The target is the F-box/kelch-repeat protein SKIP4 from Arabidopsis thaliana.

Target sequence: MACIVEDPQRAGQSNETQIALISGVPDDISKSCLARVPREYHMAMKCVSRRWRDFVCSDEMCDYRNEFNLAESWIYALCRDISGGVFLHMLNPFSSRRSWKRINDYPYIPMREGMGFAVLGKRLFVLGGCGWLEDATDEIYCYDAAMNTWFDVVPPLSTKRCYFACETLDGKIIAIGGLGLNPNAKRTWDIYDPLTRTCKSCSDVNIVPEMEDSFVMDGRIYIRGGVGGSSTAVYSASSGIWERMDDDMASGWRGPAVVVAGDLYVLDQTFGAKLTMWCKDTRMWIHIGKLSQLVMKQPCRLVSIGNSIFVIGKDCSTVVIDVENVRKNKMNGVMVCSSIPKTWDDDIDVISCKSVAI

Starting nanobody sequence: QVQLQESGGGLVQPGGSLRLSCAASGFTFTAHEMSWVRQAPGEGREWVSAISGHGGSTYYADSVKGRFTIARDNVKNTLYLLMDSLKSDDTAVYYCARSTYNWGYIHFFDIWGQGTQVTVSS

In silico complex, binder last:
Amino acid sequence: MACIVEDPQRAGQSNETQIALISGVPDDISKSCLARVPREYHMAMKCVSRRWRDFVCSDEMCDYRNEFNLAESWIYALCRDISGGVFLHMLNPFSSRRSWKRINDYPYIPMREGMGFAVLGKRLFVLGGCGWLEDATDEIYCYDAAMNTWFDVVPPLSTKRCYFACETLDGKIIAIGGLGLNPNAKRTWDIYDPLTRTCKSCSDVNIVPEMEDSFVMDGRIYIRGGVGGSSTAVYSASSGIWERMDDDMASGWRGPAVVVAGDLYVLDQTFGAKLTMWCKDTRMWIHIGKLSQLVMKQPCRLVSIGNSIFVIGKDCSTVVIDVENVRKNKMNGVMVCSSIPKTWDDDIDVISCKSVAI
Amino acid sequence: QVQLQESGGGLVQPGGSLRLSCAASGFTFTAHEMSWVRQAPGEGREWVSAISGHGGSTYYADSVKGRFTIARDNVKNTLYLLMDSLKSDDTAVYYCARSTYNWGYIHFFDIWGQGTQVTVSS
Repeated sequence: MACIVEDPQRAGQSNETQIALISGVPDDISKSCLARVPREYHMAMKCVSRRWRDFVCSDEMCDYRNEFNLAESWIYALCRDISGGVFLHMLNPFSSRRSWKRINDYPYIPMREGMGFAVLGKRLFVLGGCGWLEDATDEIYCYDAAMNTWFDVVPPLSTKRCYFACETLDGKIIAIGGLGLNPNAKRTWDIYDPLTRTCKSCSDVNIVPEMEDSFVMDGRIYIRGGVGGSSTAVYSASSGIWERMDDDMASGWRGPAVVVAGDLYVLDQTFGAKLTMWCKDTRMWIHIGKLSQLVMKQPCRLVSIGNSIFVIGKDCSTVVIDVENVRKNKMNGVMVCSSIPKTWDDDIDVISCKSVAI
Repeated sequence: QVQLQESGGGLVQPGGSLRLSCAASGFTFTAHEMSWVRQAPGEGREWVSAISGHGGSTYYADSVKGRFTIARDNVKNTLYLLMDSLKSDDTAVYYCARSTYNWGYIHFFDIWGQGTQVTVSS
């Protein structure tokens, strides 16, 4: 590890008595109190003092909130506007007024397609991709959701990639396959760890060059790709080995997927928007229902929080499906949904969505 | 006015040496970790080296370890990078930057210099 800054406090304040986080309260008690404040107020807390800002942005606060089940998941959408500009939108699903908010555009992410989007802890990564007339890149951009800012220097991937599978597993980002004029991306995969700068490239004949979709379930990365979208593969983290996907499971994977409480859901958009669920016990796909209207034009992305599936389409128009009742009562036909208004920005495509718990 | 100004870049043969300087003004220099960051043509930014506010700790990227030395003069408010055994891969614009936070090899810098060109040509 070539660079760790172990102390975010620099000299210049070393000779002063450190000001208490809360006057008259021991710091360990103060930290317990501050860590319990709802995430929507964390931006205001950062304005109270330098010590408050440092604590709110710290791994210590995030670790405390996770340990005591206080972490709150917010949704981040990687978006592209009509000019090809790439940016983020953010949604607090716990707010009384749920609306999408655009994150500032600095630094400017170049106009690109086929980028990876992944989460490591409180940090979002935008990886690779290719420009309009350009070969694939290995560049990575990183956004810190606690600091609410982009990092300035992010080590690249070892292999330039676009249109690849990109998932977080076991605290690392795994980038698999992809396209480009450079054949090095095909049938290879990288494990990216920014803390150790470990970026191991491996190859496997089961990796296909063109990736359509992926999800993580039970310590495995499931991948769908290839010409015609008929190829599937499974990476097992525990063995480091590529495995064959269950043929019955693969046959029903005809749209964006999400995992809720260990169960795989797929939104099949072939003839309308049909939500289906893979039943492990019977090895069958169960029809849950259809979305009754609205938006469901491709591309449409799924992300889950608790027992809720967020279906995010054009302009970040969002439908929220509560699958707790569906799983228990097996409702047929039209599903019960709620909606979140689209953004004020017109003509925005959603490339990918992830949740970040802080 | 907070400023960082680099100097000392130039053209050098492989195996040669250069010394970069960065003059800092407008802030308490000793209060801040300082870094060198480089950017080769058509590539992203690469962190090179960092030094703590009082100079007690130095850090290097693997690509330059053993060849480059970072130093600071807190009386003159100047940051240095001594580059030895230069290779063609070291060709880049070198920036002086003030650190505020990092996570492993991922860095945030709030103040940047304008950069100085180093060219190593065979």

Every structure and effect described here is a prediction, and none rests on a binding measurement.

What does G104I+F108Q do to the starting nanobody? In its CDR3 loop, G104 grazes target P194 and L195, while F108 rests against target T149, F151 and D152. The pair is predicted to weaken binding greatly, and the mutant cannot be placed reliably on SKIP4. Isoleucine may restrict a bend that glycine allows, and polar glutamine may be a poor partner for target F151.

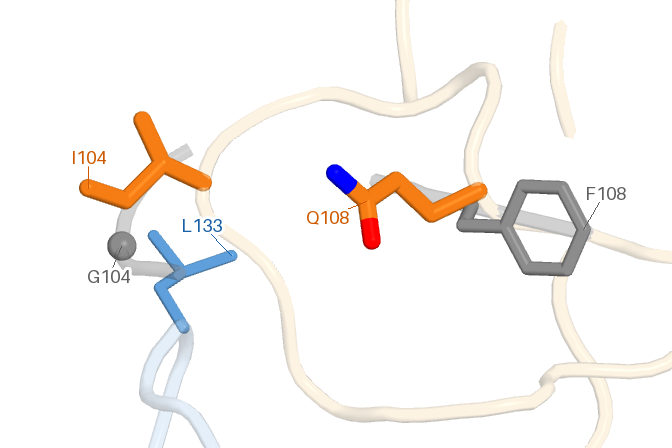
G104I+F108Q is shown near target L133, with old side chains in gray, new ones in orange and target residues in blue. Dashes in these pictures mark polar contacts in a single prediction; the text counts only contacts that most of the models share.

How does A31L+F108R compare with the start? Binder A31, in CDR1, just brushes target R10, A11 and G12, and F108 again gives up its place against target T149, F151 and D152. This mutant comes out far behind in the prediction, with no dependable binding position. A charge beside the ring of target F151 is a plausible cause, though the CDR1 edit could contribute.

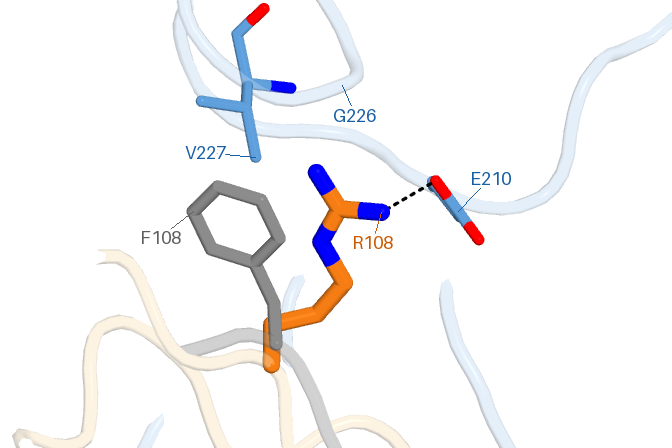
F108R is shown with target E210, G226 and V227.

What happens with I106Y+F108S? Binder I106 sits in a hydrophobic patch formed by target F125, C142, F151, V154 and P194, and F108 also touches target F151. The edits are expected to hurt badly, so the start remains the current lead. No trustworthy complex emerges. Tyrosine may be too bulky for the patch, and serine too small and polar to replace a phenyl ring.

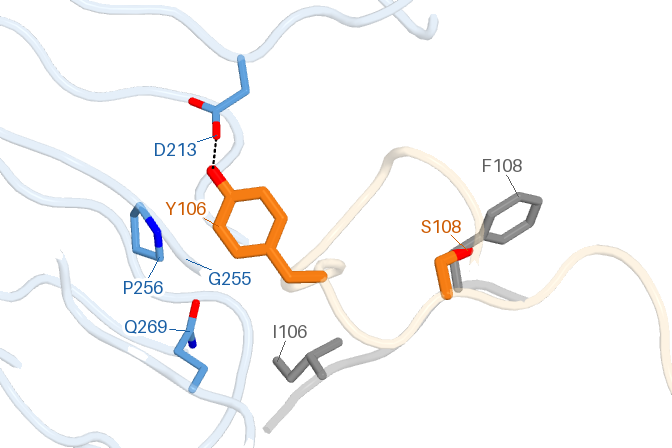
I106Y+F108S appears with target D213, G255, P256 and Q269.

How does H107Y+F108M fare? Binder H107 forms backbone-to-backbone hydrogen bonds with target D152 and V153, next to the F108 contacts with target T149, F151 and D152. The mutant comes out far ahead in the prediction and becomes the current lead. Y107 keeps the backbone bonds and adds a hydrogen bond to target R10. M108 still touches target T149 and F151, but trades D152 for M147. Flexible, nonpolar methionine may fit this surface better while tyrosine reaches a new partner, but neither edit can be credited alone.

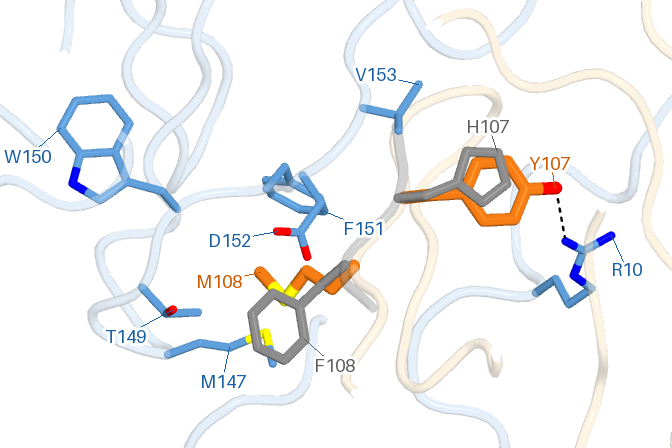
H107Y+F108M is shown with target R10, M147, T149, F151, D152 and V153.

What does Y107H+F109M do to the current lead? Binder Y107 bonds to target R10 and the backbone of D152 and V153, while F109 lies against target V153 and bonds through its own backbone to D152. Binding is predicted to weaken sharply, and the nanobody's placement becomes uncertain. Histidine may fall short of target R10, and methionine may cover V153 less well than a flat ring.

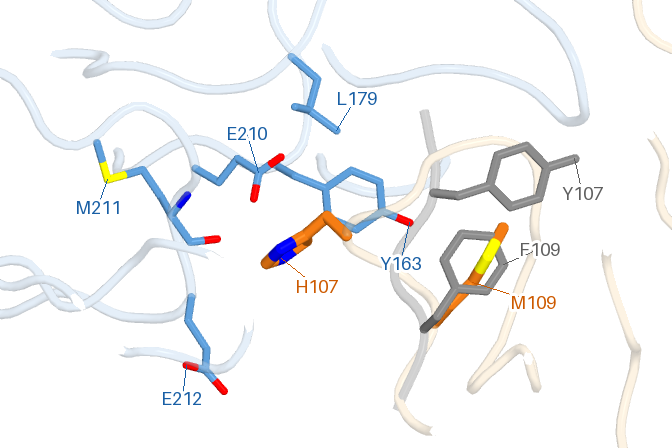
Y107H+F109M is drawn with target Y163, L179, E210, M211 and E212.

What follows from W103F+Y107H? Binder W103 spreads across target L120, R123, P194 and L195, and Y107 has its bonds to target R10, D152 and V153. The prediction puts this mutant far behind. With no reliable contacts to inspect, one inference is that phenylalanine cannot span what tryptophan covers, although the loss of Y107 might account for the result by itself.

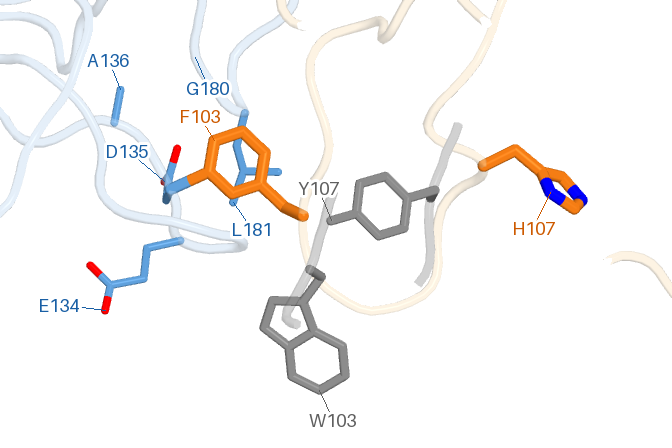
W103F+Y107H is shown with target E134, D135, A136, G180 and L181.

Where does A31D+Y107T stand? In the current lead, A31 has no lasting contact with SKIP4, whereas Y107 bonds to target R10, D152 and V153. These edits are expected to hurt a great deal, and no credible docking results. Short, branched threonine is unlikely to reach as far as tyrosine, and the effect of the added negative charge cannot be separated out.

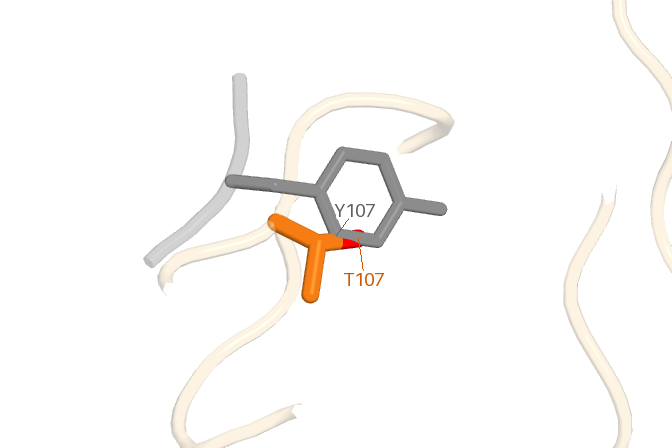
Y107T is shown with no target residue close enough to draw.

What is the effect of Y105F+Y107H? Binder Y105 lies along target P155, L195, T196 and R197 and shares a backbone hydrogen bond with P194, while Y107 links to target R10, D152 and V153. The pair is predicted to weaken binding severely, leaving the arrangement of the complex unresolved. Y105F removes only a hydroxyl, so suspicion leans toward the recurring Y107H, though that hydroxyl may matter too.

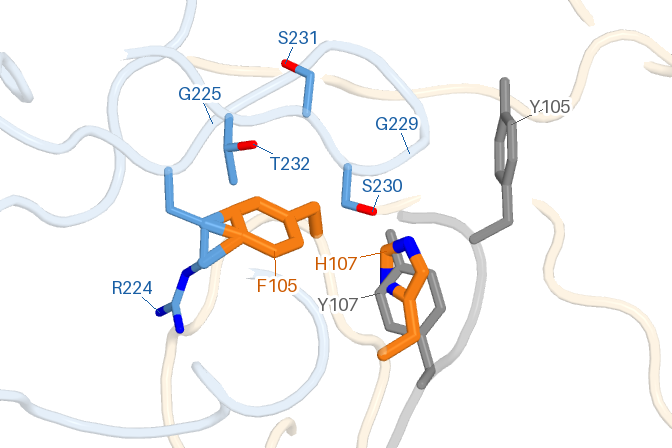
Y105F+Y107H appears with target R224, G225, G229, S230, S231 and T232.

How does Y107H+M108Y turn out? Binder Y107 bonds to target R10, D152 and V153, and M108 nestles against target M147, T149 and F151. The mutant falls far behind in the prediction and has no well-defined position. It differs from the start only by a hydroxyl on residue 108, which suggests that histidine beside a rigid ring suits this stretch less well than Y107 beside M108. The current lead keeps both.

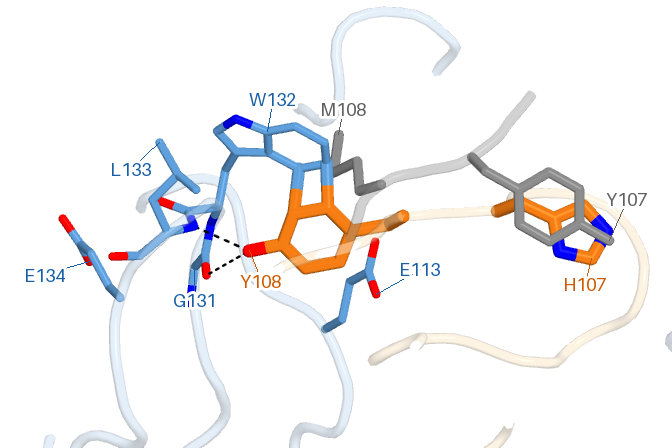
Y107H+M108Y is drawn with target E113, G131, W132, L133 and E134.

What comes of A31N+H54S? Neither binder A31 in CDR1 nor H54 in CDR2 touches the target consistently. The edits are expected to help, and both are carried into the current lead. N31 and S54 make no steady contact either, so the contacts do not explain the gain. Small polar side chains may simply suit these loops.

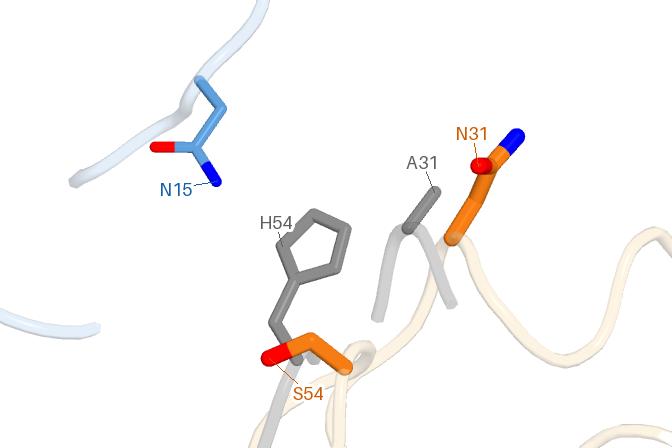
A31N+H54S is shown near target N15.

What does I106Q+M108N change? Binder I106 occupies the patch of target F125, C142, F151, V154 and P194, and M108 meets target M147, T149 and F151. The prediction is for much weaker binding, with no convincing placement. Both edits bring amides to largely nonpolar surfaces, where they would probably shed water without finding enough hydrogen bonds in return.

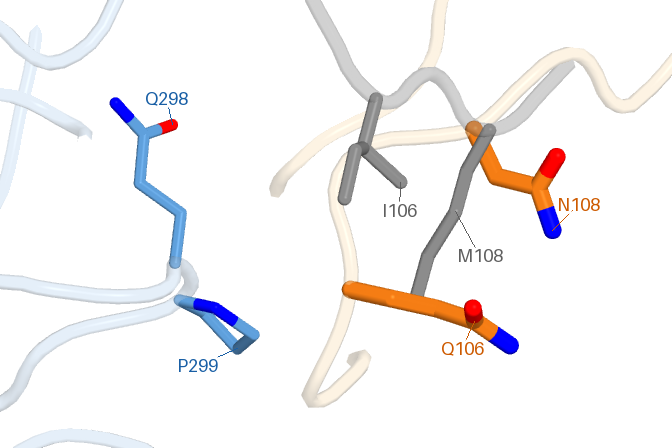
I106Q+M108N appears with target Q298 and P299.

How does T30S+I106L compare? Binder T30, in CDR1, has no regular target partner, while I106 touches target F125, C142, F151, V154 and P194. This mutant comes out ahead in the prediction and takes over as the current lead. The nanobody shifts, and L106 retains those partners while also reaching target P155. S30 makes no steady contact. Leucine is similarly hydrophobic but branches farther from the backbone, which may fit the patch better, though T30S could share the credit.

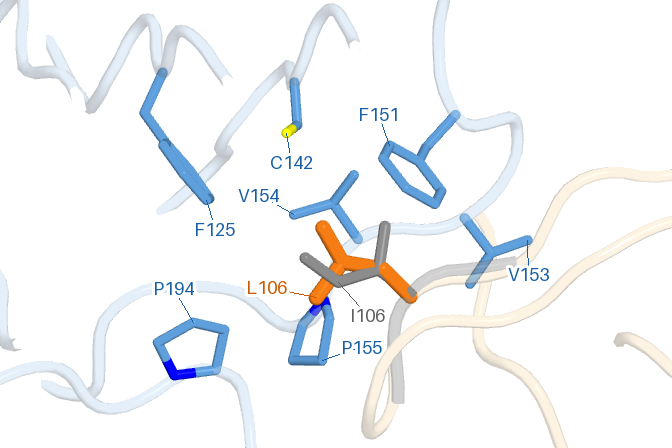
I106L is shown among target F125, C142, F151, V154, P155 and P194.

What about S54L+Y101M? Binder S54 has no stable target contact, while Y101 in CDR3 hydrogen-bonds to target R123 and leans on M147 and F151. The pair is expected to hurt and is not kept. M101 preserves the nonpolar contacts but loses the bond, and L54 only skims target N15. As the nanobody moves, its N31, E33 and Y59 pick up target S14, A11 and Q9, respectively, while framework V37 and R45 leave target V153. The new contacts apparently do not repay the lost hydrogen bond and framework packing.

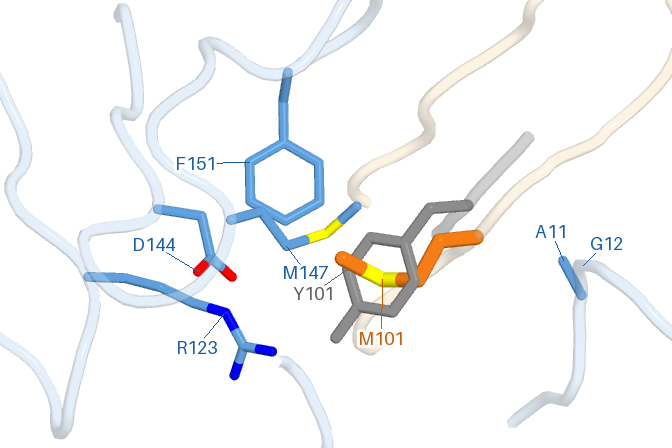
Y101M is drawn with target A11, G12, R123, D144, M147 and F151.

Where does S30W+F109S land? Binder S30 has no consistent partner, while F109 covers target V153 and makes a backbone hydrogen bond to D152. The mutant is predicted to weaken binding greatly and is set aside. S109 keeps the bond but no longer covers V153, and W30 meets target A11. In the shifted complex, binder E46, T100 and Y107 gain packing against target R197, A2 and V153, respectively, while binder Y105 loses target L195. Removing the phenyl ring probably costs more than these additions return, though the bulky W30 may also disturb the fit.

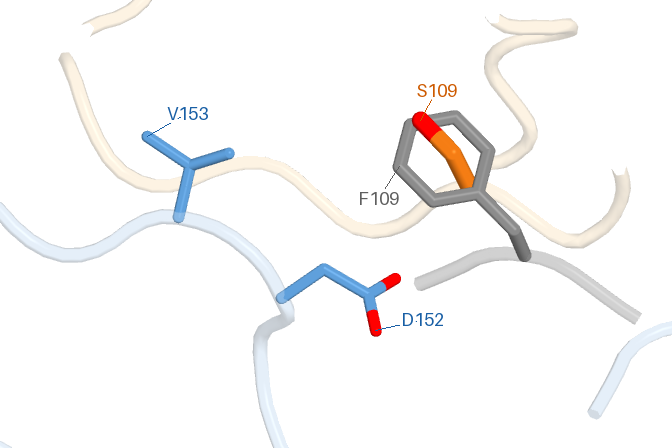
F109S is shown with target D152 and V153.

The best design overall carries T30S+A31N+H54S+I106L+H107Y+F108M. It comes out far ahead of the start in the prediction, and its interface is modelled with confidence.

Final sequence: QVQLQESGGGLVQPGGSLRLSCAASGFTFSNHEMSWVRQAPGEGREWVSAISGSGGSTYYADSVKGRFTIARDNVKNTLYLLMDSLKSDDTAVYYCARSTYNWGYLYMFDIWGQGTQVTVSS

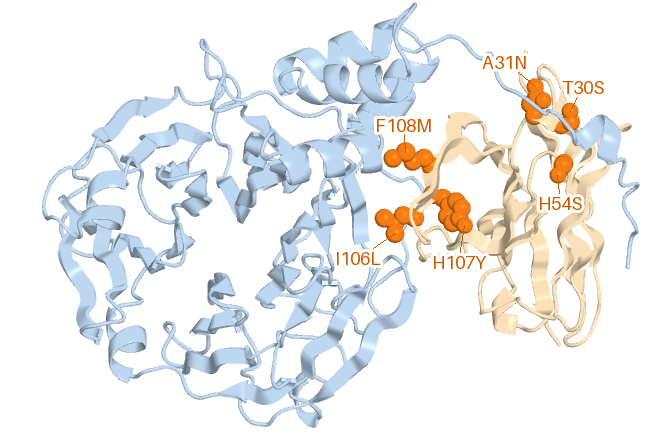
The whole final complex has the target in pale blue and the binder in pale orange, with side chains that differ from the start as orange spheres.

Against SKIP4, the predictions favor a CDR3 that pairs its backbone with target D152 and V153 and surrounds those bonds with nonpolar packing. They favor leucine at binder position 106, in the patch around target F125, F151 and V154, and methionine at 108, beside target M147. Tyrosine is preferred at 107: every mutant that replaces it falls far behind, always with another edit alongside. Its bond to target R10 is absent from the final model, so that bond may not be the whole reason.

Aromatic binder residues carry much of the rest: Y101 bonds to target R123, W103 and Y105 flank target P194 and L195, and F109 covers target V153. From the framework, V37 and R45 also meet target V153, and W112 meets D152. Outside the contact surface, small polar residues are favored at binder positions 30, 31 and 54. As far as paired edits can show, the predictions argue against polar or charged replacements at 106 and 108, against shrinking or removing the CDR3 aromatics at 101, 103, 105, 107 and 109, and against trading central contacts for ones near the target's N-terminus.